An aspartate stands out on the site in question, a short, alanine-rich helical stretch of a YciI family protein from Alphaproteobacteria. The binder is a nanobody of 119 residues. All structures and outcomes here come from computer prediction, and none is measured.

Target sequence, possibly one domain of the protein: MLFAVTLLDRPGADALRDATSAAHRDFVAAHAARMLLGGPLTDESGTRNIGSLIILEARTEAEARALLTEEPYCKAGVFEQVILRPFRPVLHNPELI

Starting nanobody: QVQLQESGGGLVQAGGSLRLSCAASGITISGNAMAWYRQTPGKQRERIAIIFSGGGTDYVDSVKGRFTISRDDAKNTMYLQMNSLIPEDTAVYYCNLLVYTDGRYRPFWGRGTQVTVSS

Here is the predicted structure of the unmutated complex.
């Protein structure tokens, strides 16, 4: 199954992101094969990260949530809101990225 | 030009050992995760071991305790020590490097090395 995961930073999270970024990159490497798409959400200028969006493969919602509890930004408390919902891809256009 | 070159494959009897090497050129492995994959005919590549930039490792259950992944960043080389080999380990083994640069993840692959375990 695929899950759409939107993660929104709490105010002042930039320093915590910077301190955690190496661990986050290792986590992405460990799970890259189950990530259909991922990247930062930005402010309106496009220059500052304010969250993350991930399309994540897992067998169940419980497994997807368990994976997020091991994710280093989540563990460090970067995010104030995490929205996780089952996702069914009905359109795919890879030329846009 | 980035290249990953696997070596150390071959024919070995069951219960034997092999050590695979993956030498990188045109890019540094330092700061990047590396992995070993294997593929049998008609199946998708399976990641069997990963080594992180900080030196942490993870393995699939079928090789845990028998295989050891390691890295030597000064030699720009990753290794896989394969002990207690069984015929089910017969596959083409691929080196993988995942680089984060310019805001993107870029995978690089070696050409593969054959490992054949005879009973």
């Amino acid at each position: 199954m695929l899950f759409a995961v939107t993660l929104l930073d709490r105010p002042g999270a930039d320093a915590l992101r910077d301190a955690t970024s190496a661990a986050h990159r290792d986590f992405v490497a460990a799970h890259a094969a189950r990530m259909l798409l991922g990247g930062p959400l930005t402010d309106e200028s496009g220059t500052r990260n304010i969250g993350s969006l991930i399309i994540l493969e897992a067998r169940t919602e419980a497994e997807a949530r368990a994976l997020l509890t091991e994710e280093p930004y989540c563990k460090a408390g970067v995010f104030e809101q995490v929205i996780l919902r089952p996702f069914r891809p009905v359109l795919h256009n890879p030329e846009l990225i | 030009q980035v290249q990953l070159q696997e070596s150390g494959g071959g024919l070995v009897q069951a219960g034997g050992s092999l050590r695979l090497s993956c030498a990188a050129s045109g890019i540094t492995i330092s700061g990047n995760a590396m992995a070993w994959y294997r593929q049998t005919p008609g199946k998708q590549r399976e990641r069997i071991a990963i080594i992180f930039s900080g030196g942490g490792t993870d393995y699939v259950d079928s090789v845990k305790g028998r295989f050891t992944i390691s890295r030597d960043d000064a030699k720009n080389t990753m290794y896989l020590q394969m002990n207690s080999l069984i015929p089910e380990d017969t596959a083409v083994y691929y080196c993988n490097l995942l680089v984060y640069t310019d805001g993107r993840y870029r995978p690089f692959w070696g050409r593969g090395t054959q490992v054949t375990v005879s009973s």

Numbering runs sequentially along each chain, without an antibody scheme. The aspartate is the target's Asp26, flanked by Arg25, Val28, Ala29 and Ala30. The nanobody meets them with framework Arg47, with Ile50, Phe52 and Ser53 in CDR2, and with Leu98, Tyr100 and Tyr105 in CDR3. Every substitution is in the binder.

## Round 1

The predicted outcome of Phe52Tyr/Ser53Asp/Gly54Arg/Tyr100Asp is a loss of affinity. Ser53 originally hydrogen-bonds to target Asp26, and Tyr100 rests against target Arg25, but the variant has no reliable pose. An aspartate at 53 might repel Asp26, though four simultaneous changes obscure the cause.

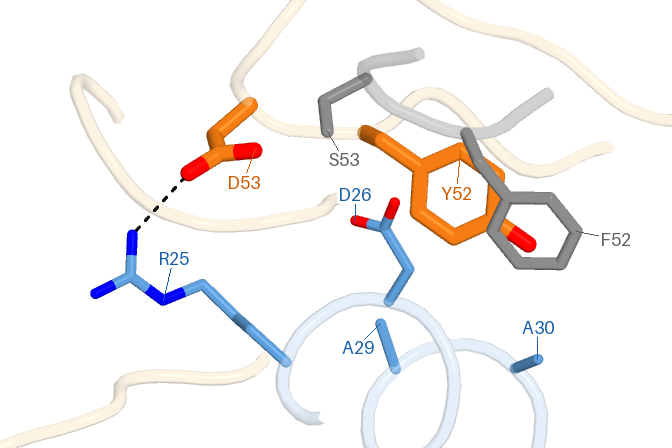
Phe52Tyr and Ser53Asp near target Arg25, Asp26, Ala29 and Ala30, with old side chains gray, new ones orange and target residues blue. Dashes in these pictures mark polar contacts in a single prediction; the text goes by what most predictions agree on, which may be fewer bonds.

## Round 2

Asn32Tyr/Ser53Ala/Leu98Phe/Tyr105Ala lowers predicted affinity and leaves the docking uncertain. Binder Asn32, in CDR1, has no stable contact to lose, while Leu98 lies against target Ala29. The alanines remove the hydroxyl that bonds to Asp26 and the ring that covers Val28, and either could matter.

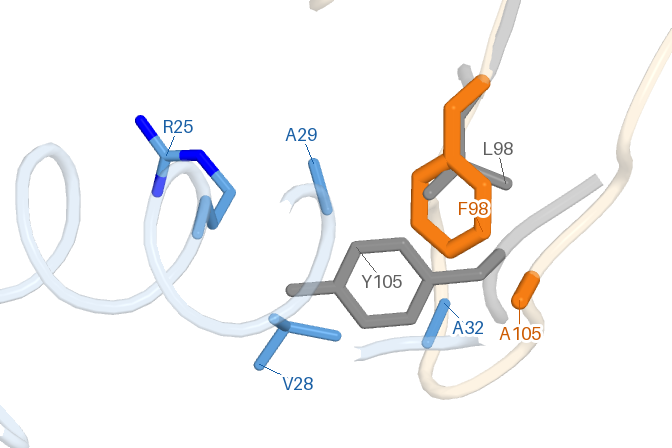
Leu98Phe and Tyr105Ala, laid onto the earlier pose, with target Arg25, Val28, Ala29 and Ala32.

## Round 3

The Phe52Arg/Ser53Asn variant is expected to bind less avidly than the best design so far. Phe52 sits against target Asp26 and Ala30. Arginine could in principle pair with the aspartate, but it gives up a nonpolar ring, and no dependable pose emerges.

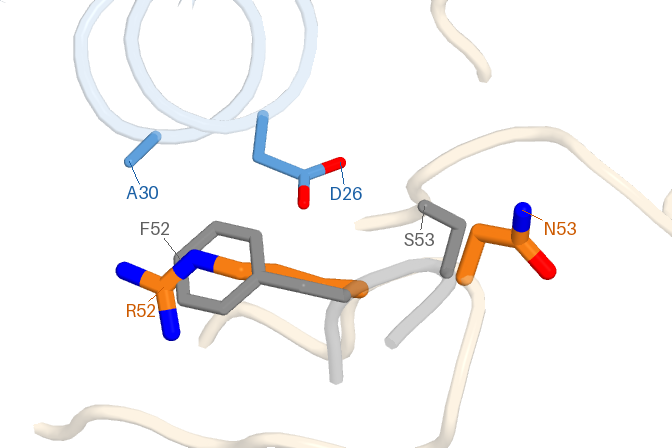
Phe52Arg and Ser53Asn with target Asp26 and Ala30.

## Round 4

The computed effect of Phe52Trp/Tyr105Val on affinity is detrimental. Tryptophan adds bulk over target Asp26 and Ala30, while valine shortens the reach toward Val28. Without a trustworthy pose, crowding cannot be told from lost packing.

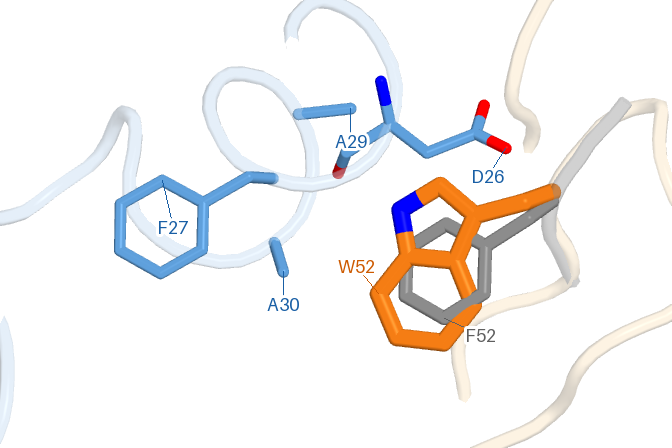
Phe52Trp, laid onto the earlier pose, with target Asp26, Phe27, Ala29 and Ala30.

## Round 5

Leu98Ile/Tyr100Glu produces looser predicted binding, with no settled pose. Isoleucine moves the branch point of the side chain that meets target Ala29. Glutamate offers a complementary charge to Arg25 but removes the ring lying against it, which may be a poor trade.

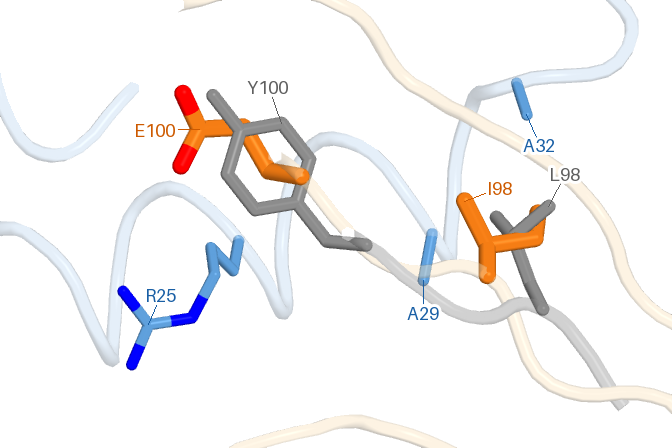
Leu98Ile and Tyr100Glu with target Arg25, Ala29 and Ala32.

## Round 6

For Tyr100Phe, the prediction is essentially no change in affinity. Phenylalanine rests on target Arg25 as tyrosine does, so the hydroxyl appears dispensable. Aromatic faces generally suit arginine's flat, charged end and aliphatic stem. Tyr100 stays.

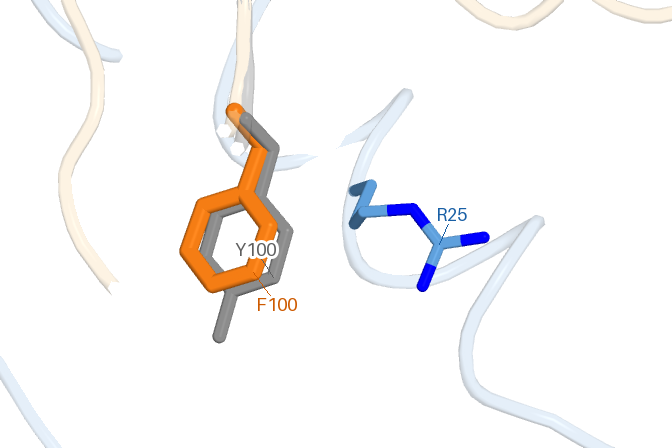
Tyr100Phe with target Arg25.

## Round 7

Tyr105Thr sends predicted affinity down. Tyrosine packs against target Val28, whereas the threonine variant cannot be placed with confidence. This single substitution suggests that a short, polar side chain cannot stand in for the ring.

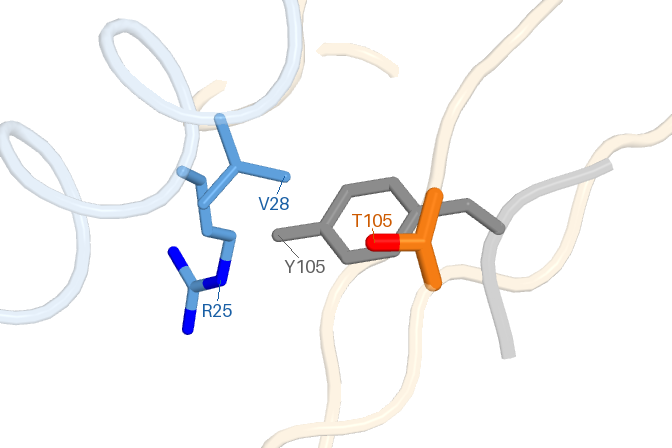
Tyr105Thr with target Arg25 and Val28.

## Round 8

The Phe52Tyr/Tyr100Pro variant is predicted to bind less avidly, and its pose is uncertain. Position 52 keeps a ring of the kind that meets target Asp26 and Ala30. Proline removes the ring beside Arg25 and constrains the CDR3 backbone.

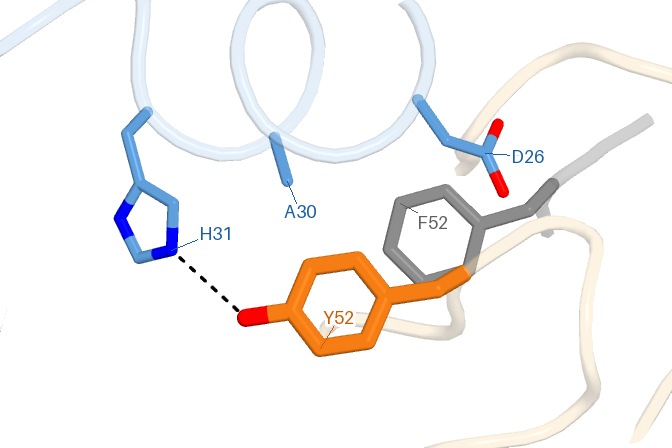
Phe52Tyr with target Asp26, Ala30 and His31.

## Round 9

Ser53Ala/Asp58Tyr is expected to harm affinity. Binder Asp58, in CDR2, makes no consistent target contact, while alanine at 53 cannot reproduce the side-chain hydrogen bond to target Asp26. That loss is a plausible cause, but it is not isolated, and the variant lacks a reliable pose.

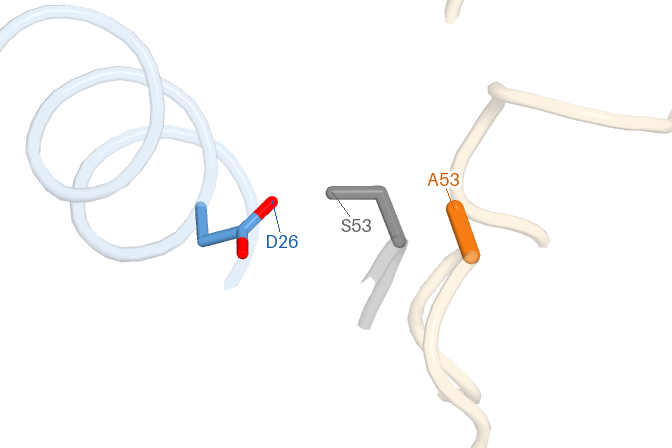
Ser53Ala with target Asp26.

## Round 10

Phe52His produces looser modelled binding than the best design so far, and no convincing pose. The smaller, more polar ring may be a poorer partner than phenylalanine for target Ala30 and the nonpolar part of Asp26.

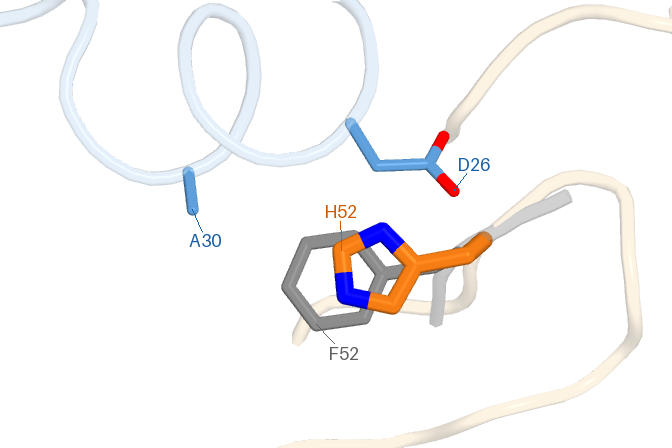
Phe52His with target Asp26 and Ala30.

## Round 11

The predicted outcome of Phe52Tyr alone is about the same affinity. Tyrosine preserves the packing against target Asp26 and Ala30, and its hydroxyl brings no evident benefit. This points to the proline as the likelier culprit in round 8. The starting design remains the best so far.

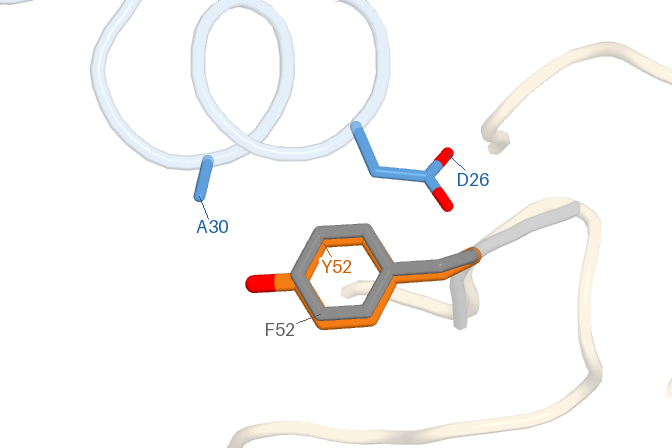
Phe52Tyr with target Asp26 and Ala30.

## Round 12

Phe52Leu raises predicted affinity. Leucine keeps the contacts with target Asp26 and Ala30, so aromaticity is unnecessary here. The backbone of binder Gly54 now hydrogen-bonds to Asp26, while Ile50 slips off target Ala29. A compact nonpolar side chain may let CDR2 settle closer around the aspartate. Leu52 is carried forward.

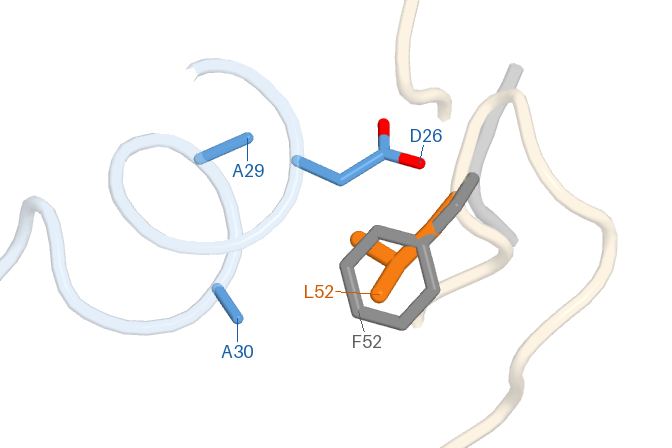
Phe52Leu with target Asp26, Ala29 and Ala30.

## Round 13

The Ser53Asn variant is expected to bind about as well as the best design so far. Serine now bonds to target Asp26 through both backbone and side chain, and asparagine keeps only the backbone bond. The side-chain bond thus seems expendable in this setting, though Ser53 stays.

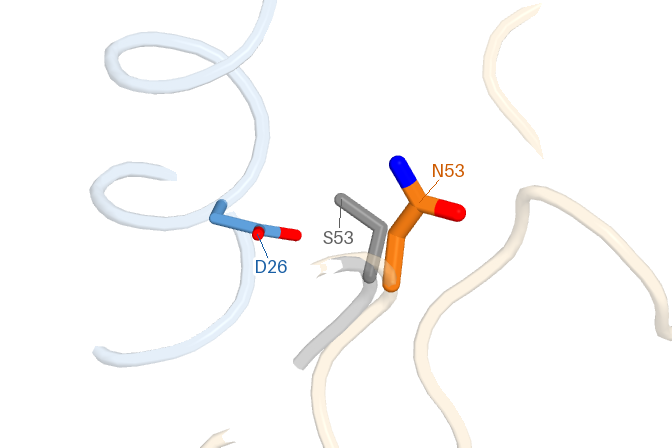
Ser53Asn with target Asp26.

## Round 14

The computed effect of Ser53His/Gly54Val/Leu98Ile/Tyr105Met is strongly detrimental to affinity, and no credible pose remains. Both CDR2 residues that hydrogen-bond to target Asp26 change, as do the CDR3 side chains on Ala29 and Val28. Valine's branching close to the backbone could disturb the loop, but no single substitution can be blamed.

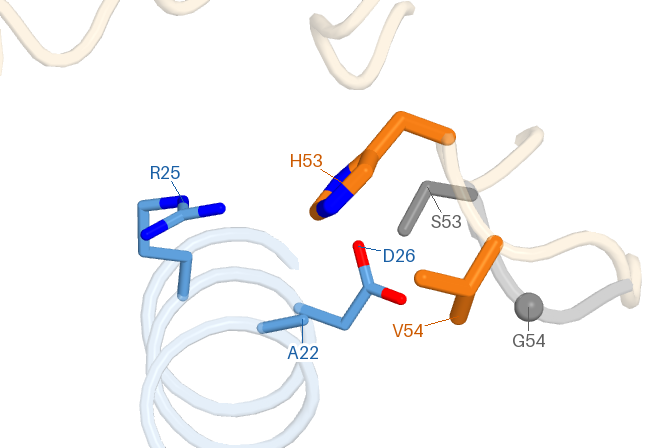
Ser53His and Gly54Val with target Ala22, Arg25 and Asp26.

## Round 15

Ile50Phe/Ser53Arg produces tighter predicted binding. Phe50 packs against target Ala30, which isoleucine only grazed. Arg53 replaces serine's hydrogen bonds with a salt bridge to Asp26 and a bond to the backbone of target Ala22, despite approaching the like charge of Arg25.

Elsewhere, binder Arg47 gains contact with target Ala33, Leu52 reaches Ala29, and Tyr105 bonds to the Arg25 backbone, while Gly54 loses its bond to Asp26. The pair shares the credit and is carried forward.

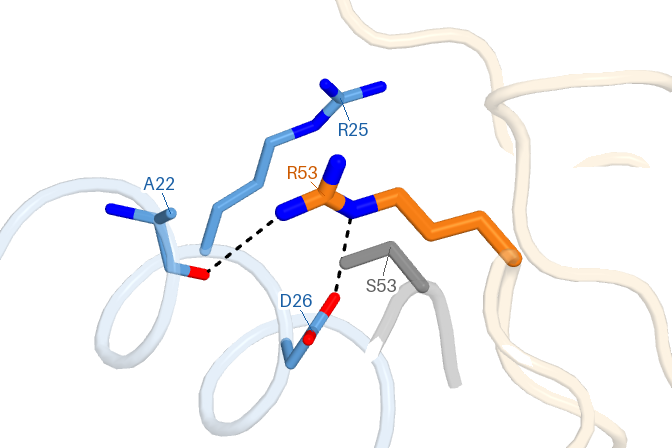
Ser53Arg with target Ala22, Arg25 and Asp26.

## Round 16

The predicted outcome of Tyr100Leu/Tyr105Arg is a large loss of affinity, with no dependable pose. Both rings around target Arg25 disappear, including the one that covers Val28 and bonds to the Arg25 backbone. A positive charge at 105 might also repel Arg25.

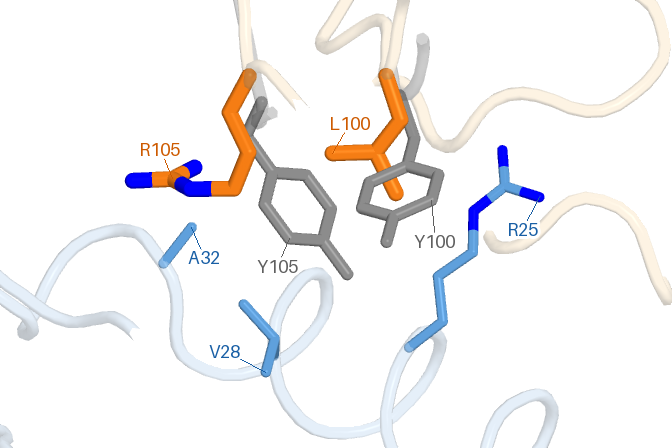
Tyr100Leu and Tyr105Arg, laid onto the earlier pose, with target Arg25, Val28 and Ala32.

## Round 17

Ala33Phe/Phe50Trp/Arg53Trp/Tyr100Glu sends predicted affinity sharply down. Binder Ala33, in CDR1, only brushes target Ala29, and Phe50 already meets Ala30, so larger rings may crowd the helix. The salt bridge to Asp26 and the ring on Arg25 also go. The pose is too uncertain to separate these effects.

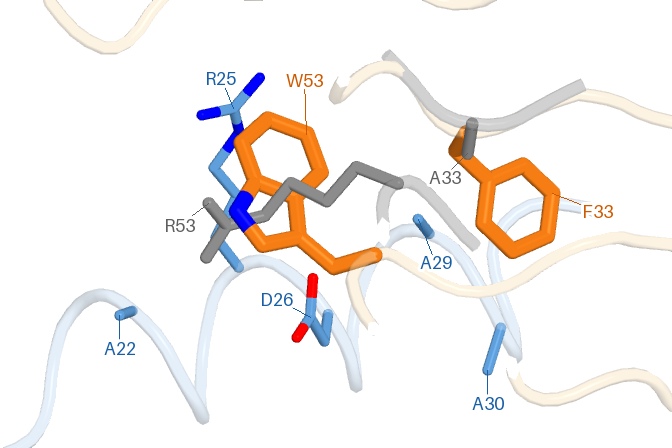
Arg53Trp and Ala33Phe, laid onto the earlier pose, with target Ala22, Arg25, Asp26, Ala29 and Ala30.

## Round 18

The Phe50Ile/Leu52Tyr/Tyr100Phe/Thr101Asp variant is expected to bind far less avidly, and it has no secure pose. The first three positions meet target Ala30, Ala29 and Arg25, and each new residue was tolerated in an earlier background. Thr101, in CDR3, has no lasting contact. The added charge or the combination may be responsible, but the contacts do not explain the size of the drop.

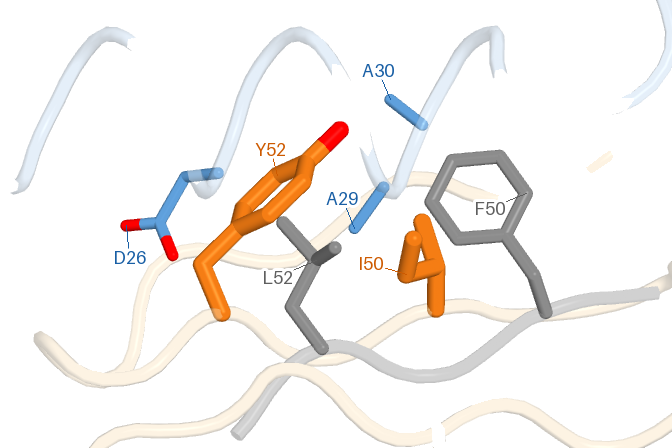
Leu52Tyr and Phe50Ile with target Asp26, Ala29 and Ala30.

## Round 19

The predicted effect of Phe50Ile/Arg53Ser/Gly54Leu/Leu98Phe on affinity is beneficial. Ser53 trades the salt bridge for backbone and side-chain hydrogen bonds to target Asp26. Leu54 adds its own backbone bond to Asp26 and covers target Ala22 and Ala23, where glycine had no steady contact. Phe98 extends leucine's contact with Ala29 to target Val28 and Ala32.

In exchange, Ile50 only skims the helix, Leu52 leaves Ala29 and Ala30, and Arg47 leaves target Ala33. Since positions 50 and 53 simply revert, the advance over the round 12 design belongs jointly to Leu54 and Phe98, probably through wider nonpolar coverage. Phe98 also appeared in round 2, so its value may depend on its neighbours. All four substitutions are kept.

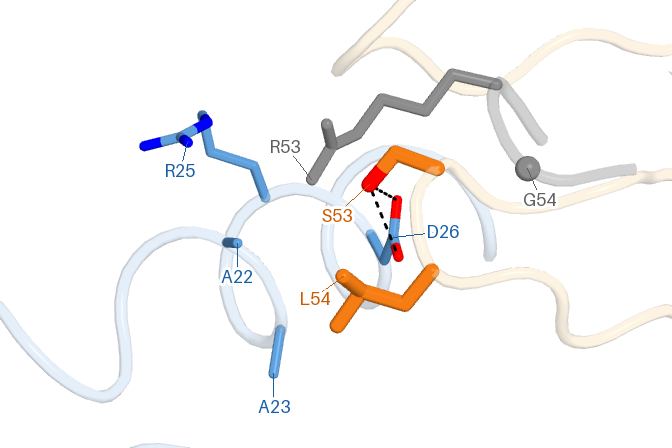
Arg53Ser and Gly54Leu with target Ala22, Ala23, Arg25 and Asp26.

## The best design and what the target favors

The round 19 design is the best overall and differs from the start by Phe52Leu/Gly54Leu/Leu98Phe. Its predicted binding is far better than the starting nanobody's, although confidence in the modelled interface is only moderate.

Final sequence: QVQLQESGGGLVQAGGSLRLSCAASGITISGNAMAWYRQTPGKQRERIAIILSLGGTDYVDSVKGRFTISRDDAKNTMYLQMNSLIPEDTAVYYCNLFVYTDGRYRPFWGRGTQVTVSS

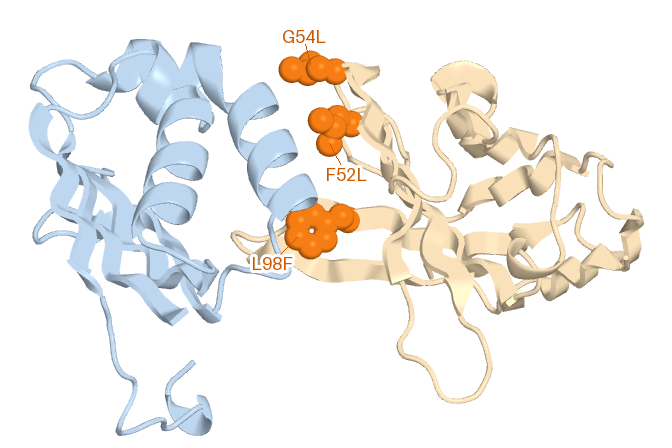
The final complex, with the target pale blue, the binder pale orange and side chains that differ from the start as orange spheres.

The predictions favor hydrogen bonds to target Asp26, surrounded by nonpolar packing. Binder Ser53 and the backbone at 54 supply those bonds. Asparagine at 53 is tolerated, and arginine does well alongside Phe50. Leucine is preferred at 52, where phenylalanine and tyrosine are comparable and histidine is worse.

The target's small nonpolar side chains appear to welcome larger partners, with Leu54 over Ala22 and Ala23, and Phe98 over Val28, Ala29 and Ala32. Aromatic rings are favored at 100, against Arg25, and at 105, against Arg25 and Val28. Framework Arg47, never varied, packs against Ala30 and bonds to its backbone.

The predictions argue against shrinking Tyr105 to threonine or putting a polar ring at 52. More tentatively, since these changes only came in combinations, they disfavor acids or proline at 100, alanine or aspartate at 53, and tryptophan in CDR2.